# Designing a minibinder against a Lentilactobacillus DUF806 family protein

The target is a DUF806 family protein from Lentilactobacillus.

Target sequence: MEGAGSLMELPVMTVYQLIQSLHYGWIDQLYSMNIPPGADTSGKQTIVLVTSVTEPLGGYRNDRFSNMQANIQIQIFWKKEIQENIFNEEVTLMNNLENQDWLVSSHEPNTVDPDTDQITATFSVSKTITMKKEGF

Starting binder sequence: DEDADALYHAWFHFMYGGSIEDGRRAMAAYAERYPPGSARRRFFERIAEQFADVARRFPGDERAQARAARNVVELFYSELYRELEAERQ

A model of the two together, with the target as the first chain:
């Protein structure tokens, strides 16, 4: 799976692929950017959603960029009858991403979705990415 | 994968504030490589349509247009990747 050139991998997909490669048994569904319409959102499965964080207004540079700050949000929608220690699993995932130089840049306290009663975890990771200007 | 490369190029274009109309034209032109009615032709036509919608939502605001277009590309790139994963099954 891994080994694809940089021309095929957006930063959000890099993080998606990293999580996928860890093969966590507790992840039932893993998605990038959106949860597709046919996904089982009943709360019986743990869903992980990887999304790109929109950069602030005014971040435009006039020179040709060779670097960018990539910010990626990870949301975990824990299934209702989870058996795992969710705190330990969340910390383990964050540590594994940091081992690949995706540093945790924000971490929200877990919440309970009032409509579904699911525990939802949200954190973000960031990395400075070197962009090739001529090689694509 | 040529389709993934095309989307990466579009994303890269908008990272530098590229014109929404240039992006729309590029996606519409790329779609023509596929037969009328094919899923891939419709896929890239949808991207061009989304860029036109971005232009309408943020008239005259090129920075907002480029930012929104990057999000469109990322969404469609994720959809493409999902299809490619399914084909590997």
């Amino acid at each position: 799976m891994e080994g694809a050139g940089s021309l095929m991998e957006l930063p959000v997909m890099t993080v998606y692929q990293l999580i996928q490669s860890l093969h966590y048994g507790w992840i039932d569904q893993l998605y990038s950017m959106n949860i597709p319409p046919g996904a089982d959102t009943s709360g019986k499965q743990t869903i992980v959603l990887v999304t790109s964080v929109t950069e602030p207004l005014g971040g435009y540079r006039n020179d040709r960029f060779s670097n960018m700050q990539a910010n990626i949000q990870i949301q975990i929608f824990w299934k209702k009858e989870i058996q795992e220690n969710i705190f330990n699993e969340e910390v383990t995932l964050m540590n594994n991403l940091e081992n690949q130089d995706w540093l945790v840049s924000s971490h929200e306290p877990n919440t309970v979705d009032p409509d579904t009663d699911q525990i939802t975890a949200t954190f973000s990771v960031s990395k400075t990415i070197t962009m090739k200007k001529e090689g694509f | 994968d040529e389709d993934a490369d095309a989307l990466y190029h579009a994303w890269f274009h908008f990272m530098y504030g590229g014109s929404i109309e240039d992006g729309r034209r590029a996606m519409a032109a790329y779609a023509e490589r596929y037969p009328p009615g094919s899923a891939r032709r419709r896929f890239f036509e949808r991207i061009a349509e989304q860029f036109a919608d971005v232009a309408r939502r943020f008239p005259g605001d090129e920075r907002a247009q480029a930012r929104a277009a990057r999000n469109v590309v990322e969404l469609f790139y994720s959809e493409l990747y999902r299809e490619l994963e399914a084909e590997r099954q």

All structures and changes in binding described here are computational predictions, and none has been checked by experiment.

## Variant 1: H9F

What happens if H9, in the binder's first helix, becomes phenylalanine?

Result: The variant is predicted to bind far more weakly than the starting design, which remains the parent, the best design so far. H9 rests against target F136, but with F9 the binder cannot be placed reliably. Pairing aromatic rings sounds reasonable, and there are no dependable contacts to explain the loss.

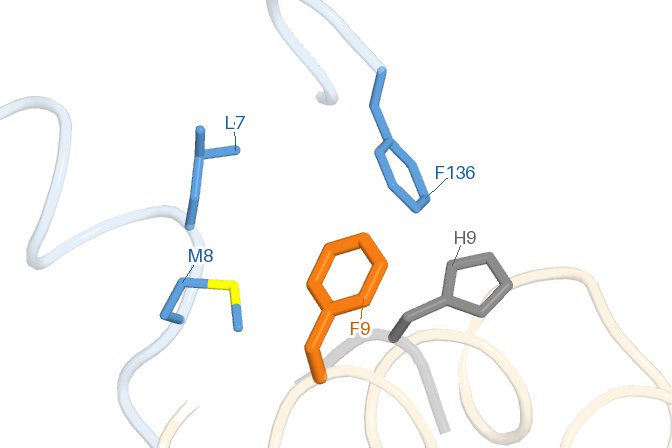
H9F near target L7, M8 and F136, with the old side chain in gray, the new one in orange and target residues in blue. In every panel, a dashed line is a polar contact in that particular model; some don't hold up in repeat predictions, and the text doesn't count them.

## Variant 2: R63D and E85D

How does the binder fare with aspartate at both 63 and 85 in helix 4?

Result: The modelled interaction gets much weaker, and both edits are dropped. R63 has no stable partner, and D63 only grazes target L57. E85 hydrogen-bonds to target Y16 and Q20, while D85 holds neither. Aspartate may be too short to reach, although the paired edits prevent assigning blame.

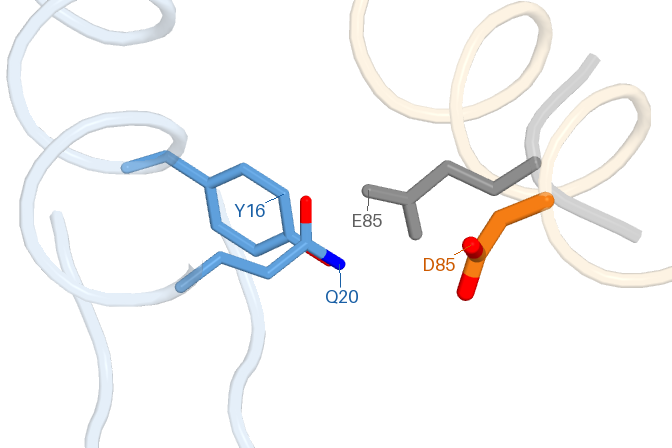
E85D beside target Y16 and Q20.

## Variant 3: Y81M

What does a flexible methionine do in place of binder Y81?

Result: Predicted binding is far weaker, so Y81 stays. From helix 4, the tyrosine lies against M13, Y16 and Q17 of a target helix and hydrogen-bonds to Q17. The variant has no trustworthy bound arrangement, plausibly because methionine supplies neither the broad ring nor the hydroxyl.

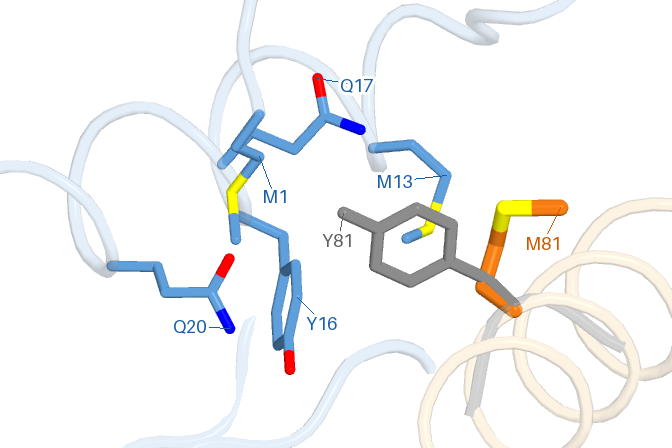
Y81M laid onto the parent's pose, near target M13, Y16 and Q17.

## Variant 4: S78Q

What if binder S78, in helix 4, grows into a glutamine?

Result: This variant is far inferior by the score and is set aside. S78 sits against target S32 and M33 and hydrogen-bonds to S32. With Q78, the binder's placement becomes uncertain. Both side chains are polar, so size is the likelier problem.

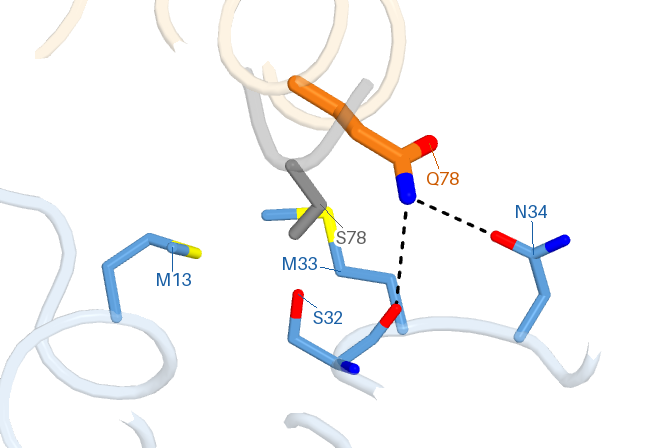
S78Q with target M13, S32, M33 and N34.

## Variant 5: F12V and Y16F

In binder helix 1, what follows when F12 shrinks to valine and Y16 becomes phenylalanine?

Result: The binder is predicted to bind much more tightly, and this variant becomes the parent. F12 lies against target M131, K132, K133 and F136, whereas V12 only skims that region. Binder Y16 touches target F65, but F16 also reaches S66, M131, K132 and K133. Binder M15 gains target M131, and binder R67 and S78 gain hydrogen bonds to the target backbone.

The smaller valine may let the ring at 16, now without its hydroxyl, settle against the target's strands. Neither edit is tested alone, so the credit belongs to the pair.

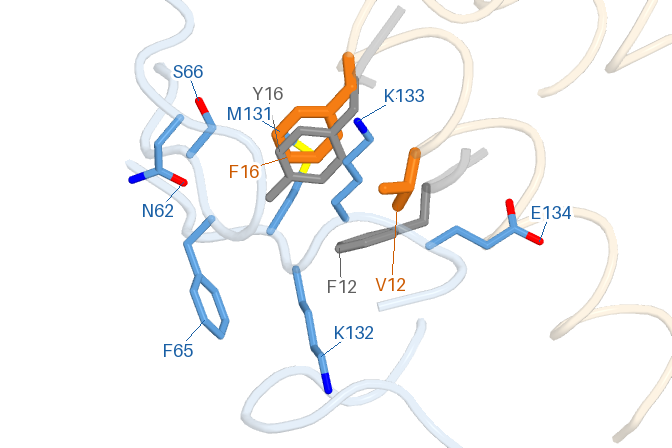
F12V and Y16F near target F65, S66, M131, K132 and K133.

## Variant 6: S78Q

How does glutamine at binder position 78 behave in this new parent?

Result: Again the modelled interaction gets much weaker, and serine is retained. This time there is a pose to inspect. Q78 still hydrogen-bonds to target S32 and touches M33, but both it and binder R82 lack the parent's bonds to the S32 backbone. The longer side chain probably keeps the helix from approaching closely.

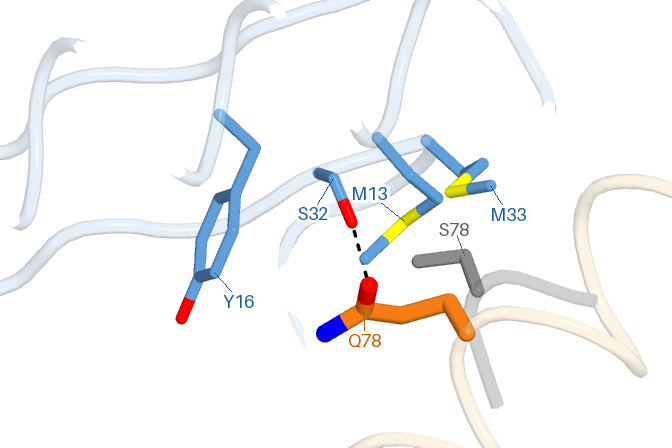
S78Q alongside target M13, Y16, S32 and M33.

## Variant 7: E85Q

Does it matter if binder E85 trades its charge for glutamine's neutral amide?

Result: Predicted binding is essentially unchanged, and the parent keeps E85. Q85 preserves the hydrogen bond to target Y16 but loses the one to Q20. A polar group at this length appears to matter more than the negative charge.

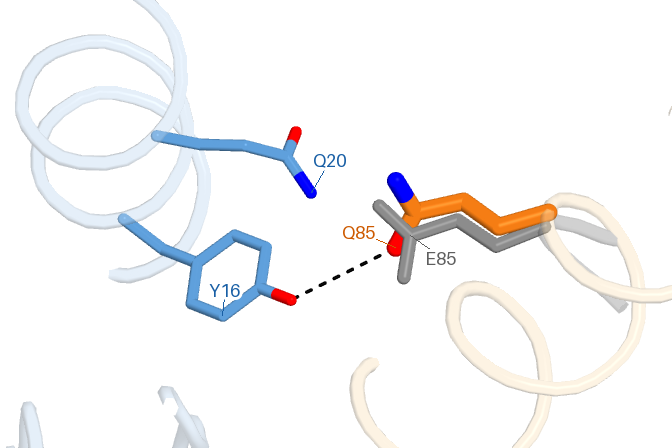
E85Q next to target Y16 and Q20.

## Variant 8: R67H

What is the effect of histidine in place of R67 in binder helix 4?

Result: The variant is about level with the parent by the score, so the edit is not adopted. Either residue leans on target T54 and hydrogen-bonds to its backbone. Arginine's length and charge seem dispensable for that job.

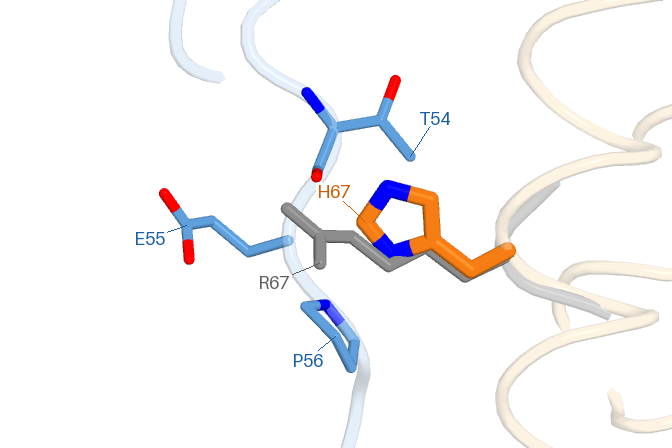
R67H by target T54, E55 and P56.

## Variant 9: F16E and E85S

Suppose binder F16 becomes glutamate and E85 becomes serine: which way does the prediction move?

Result: The variant is expected to bind far more weakly, and the parent stands. E16 merely brushes target S66 and K133, giving up the ring's contacts with F65, M131 and K132. S85 loses the bonds to target Y16 and Q20. A charge on a largely nonpolar patch and a shortened polar side chain could each be costly.

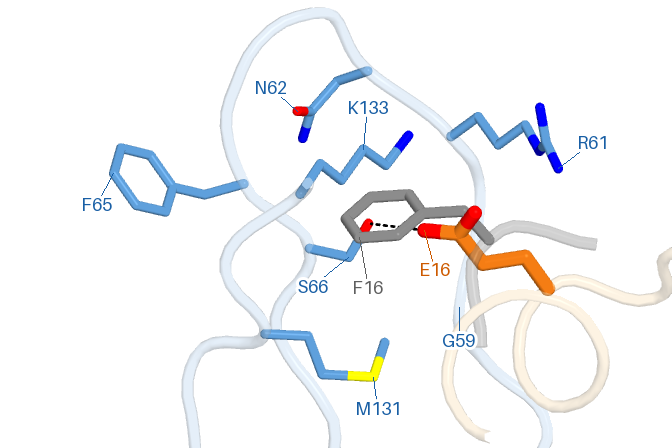
F16E among target F65, S66, M131 and K133.

## Variant 10: Y8K

What comes of exchanging Y8 in binder helix 1 for lysine?

Result: The modelled interaction gets stronger, and K8 is carried forward. Y8 lies along target loop residues M8, E9 and L10. K8 lies along L7, E9 and L10 and adds a salt bridge to E9. Lysine's hydrocarbon stem can pack while its tip pairs with the acid, which likely outweighs the backbone hydrogen bonds lost by binder R70 and S78.

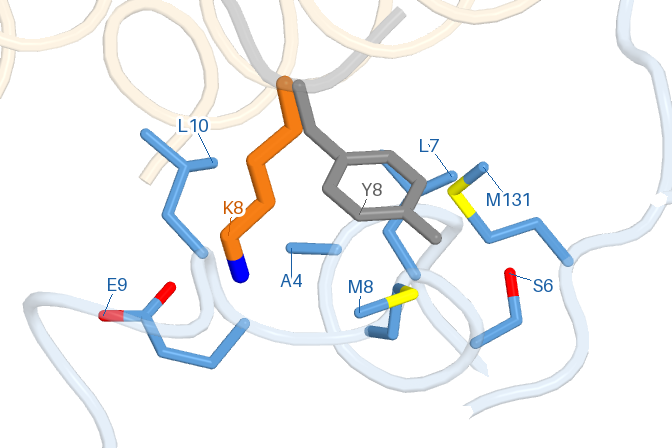
Y8K beside target L7, M8, E9 and L10.

## Variant 11: E74K

What if lysine also replaces E74 in binder helix 4?

Result: Much weaker binding is predicted, so E74 remains. The glutamate touches target M33 and hydrogen-bonds to S52, while the lysine variant finds no reliable pose. Lysine cannot accept a hydrogen bond as a carboxylate does, and it might also repel binder R70, a helical turn away.

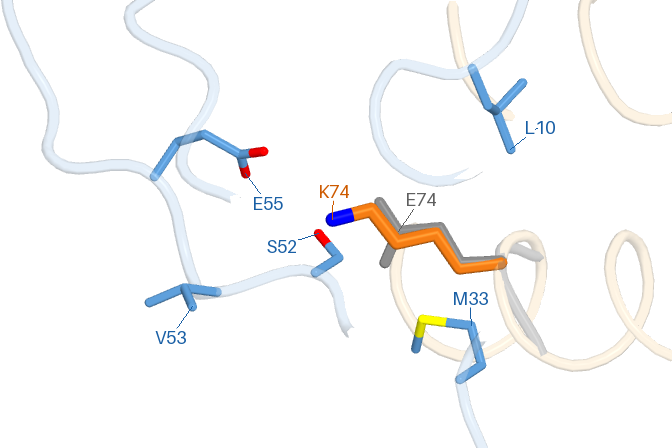
E74K laid onto the parent's pose, near target M33, S52 and E55.

## Variant 12: H9R

How does arginine compare with histidine at binder position 9?

Result: The variant is superior by the score and takes over as parent. H9 by now touches only target L7, whereas R9 reaches both L7 and F136. Binder K8, A10 and V12 also gain contacts with target M8, F136 and K133, respectively. The long, flexible side chain seems suited to spanning loops from both ends of the target chain, and it forms no salt bridge to the target.

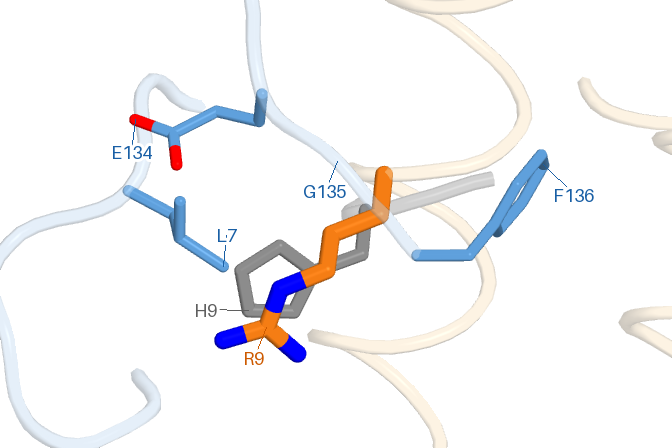
H9R with target L7, E134, G135 and F136.

## Variant 13: E85M

What happens when binder E85 becomes methionine, which is similarly long but nonpolar?

Result: The binder is predicted to bind more weakly, and the edit is discarded. M85 makes no lasting contact, so the hydrogen bonds to target Y16 and Q20 disappear. Taken with the tolerated glutamine, this suggests that the position needs a polar tip as well as reach.

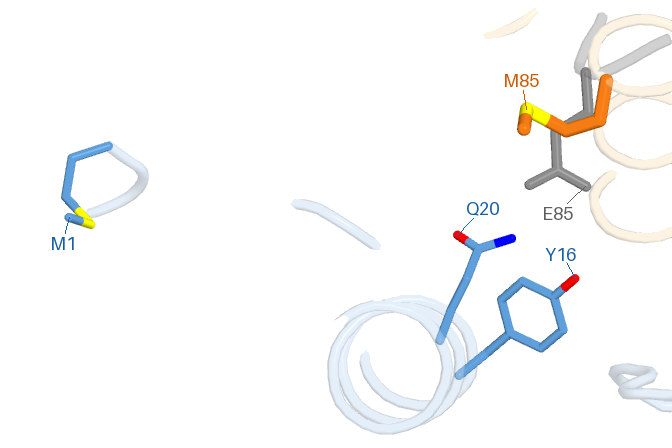
E85M near target M1, Y16 and Q20.

## Variant 14: Y77H

What does histidine's smaller ring do in place of Y77 in binder helix 4?

Result: The modelled interaction weakens sharply, leaving Y77 in place. H77 keeps the hydrogen bond to target E9 and the contacts with L10 and M13, but no longer packs against E9. In helix 1, binder K8 and R9 lose target L7, and binder W11 loses target M8. The local change looks small for such a penalty; perhaps tyrosine holds this target loop where helix 1 can use it.

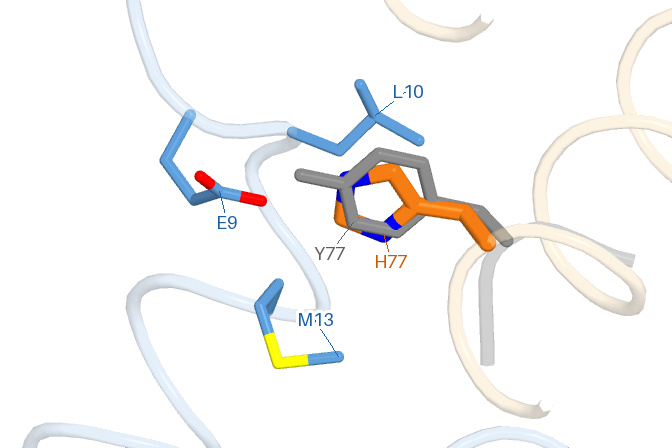
Y77H against target E9, L10 and M13.

## Variant 15: R9Y and W11Y

How does helix 1 fare with tyrosine replacing both binder R9 and W11?

Result: By the score this variant is inferior, and neither edit is kept. Y9 touches target L7 and F136, as arginine does. Y11 retains target L10, P11 and M131 but loses M8 and M68. The smaller ring at 11 is a plausible cause, though R9Y may contribute.

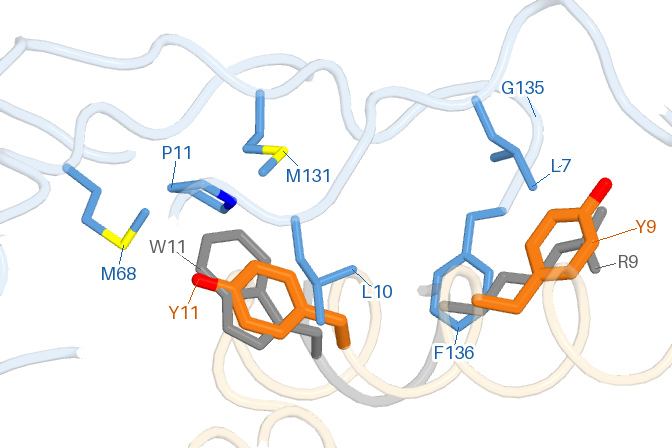
R9Y and W11Y among target L7, L10, P11, M68, M131 and F136.

## Variant 16: F16H

What if binder F16 becomes histidine, still aromatic but more polar?

Result: Predicted binding gets weaker, so F16 is retained. In the current parent, F16 contacts target L57, R61, F65, S66, M131, K132 and K133, and its backbone hydrogen-bonds to that of R61. H16 makes only glancing contact with M131 and K132. This patch apparently prefers a nonpolar ring.

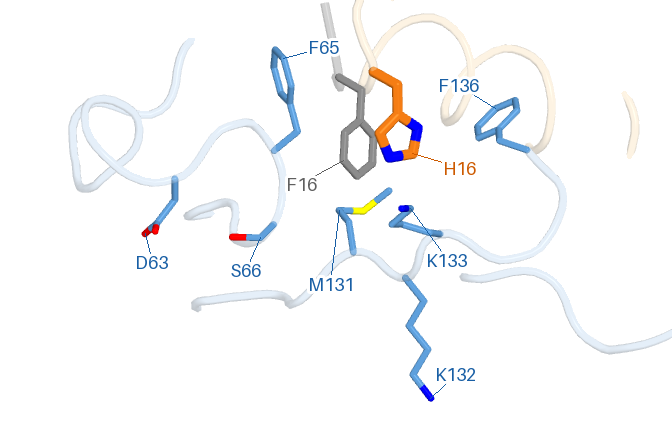
F16H near target F65, S66, M131, K132 and K133.

## Variant 17: K8E and W11Y

What follows when W11Y is paired with a charge reversal, K8E, in the same binder helix?

Result: The variant is predicted to bind far more weakly, and the parent is unchanged. E8 still touches target E9 but loses the salt bridge and the contacts with L7, M8 and L10. Y11 again misses target M8 and M68. Repulsion between binder E8 and target E9 may explain why the drop exceeds that of variant 15, but neither pair isolates an edit.

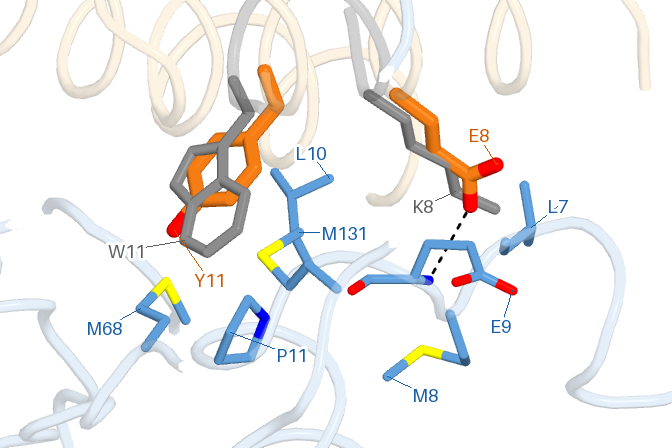
K8E and W11Y with target M8, E9, L10, P11 and M68.

## Variant 18: F16L and E85M

How does the binder respond to leucine at 16 together with methionine at 85?

Result: The modelled interaction gets weaker, and both edits are left behind. Of the broad patch that F16 covers, L16 keeps only target K133, and M85 again has no stable partner. E85M is unfavorable alone, so leucine's share is uncertain, although its sparse contacts suggest that it replaces the ring poorly.

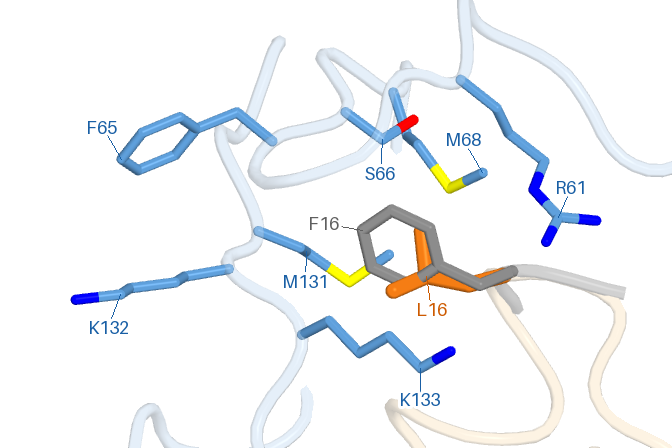
F16L beside target R61, F65, S66, M131 and K133.

## Variant 19: R9M and R67K

What happens when binder R9 becomes methionine and R67 becomes lysine?

Result: This variant is inferior to the parent by the score and is not kept. M9 holds target F136 but lets go of L7. In this parent, R67 forms a salt bridge with target E55 and touches P56, while K67 simply rests against E55. The binder also shifts on the target, so the loss cannot be traced to either edit.

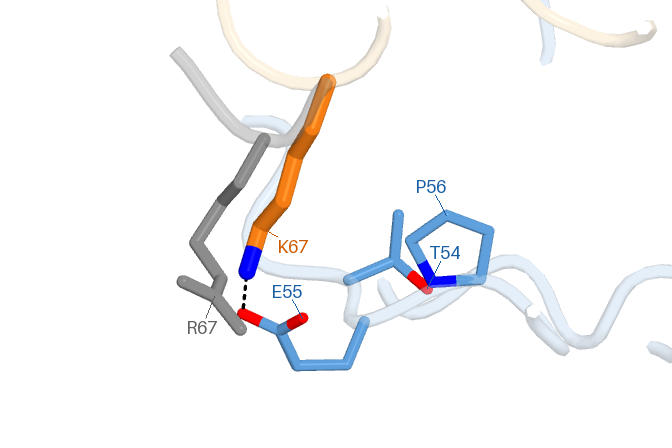
R67K next to target T54, E55 and P56.

## The final design

The best design overall is variant 12, which carries Y8K, H9R, F12V and Y16F. It is predicted to bind much more tightly than the starting design, and its interface is modelled with confidence.

Final binder sequence: DEDADALKRAWVHFMFGGSIEDGRRAMAAYAERYPPGSARRRFFERIAEQFADVARRFPGDERAQARAARNVVELFYSELYRELEAERQ

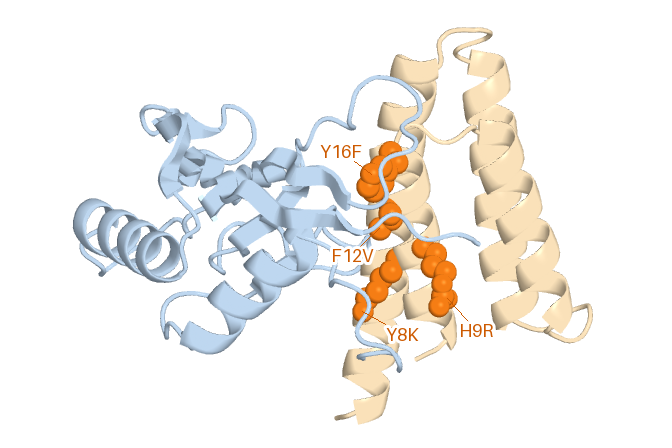
The whole final complex, with the target in pale blue, the binder in pale orange and the side chains that differ from the start as orange spheres.

## What does this target want from a binder?

The predictions favor an interface carried by binder helices 1 and 4. On helix 1, they favor lysine at 8 to pair with target E9, and arginine at 9 to span target L7 and F136. Phenylalanine at 16, together with a small valine at 12, suits the patch around target F65 and M131. Binder W11 reaches target M8 and M68 where tyrosine does not, though it is only ever changed alongside another residue.

On helix 4, the predictions favor the starting residues. Binder E74 hydrogen-bonds to target S52, and the small S78 fits close to target S32. The tyrosines at 77 and 81 combine ring packing around target M13 with hydrogen bonds to target E9 and Q17, respectively. Position 85 does best with a long polar side chain, glutamate or glutamine, that reaches target Y16. Position 67 tolerates histidine in the parent where it is tried.

Single edits argue against phenylalanine at 9, histidine at 16 or 77, lysine at 74, glutamine at 78, and methionine at 81 or 85. Paired edits suggest, less firmly, avoiding acids at 8 and 16, a smaller ring at 11, and short side chains at 85.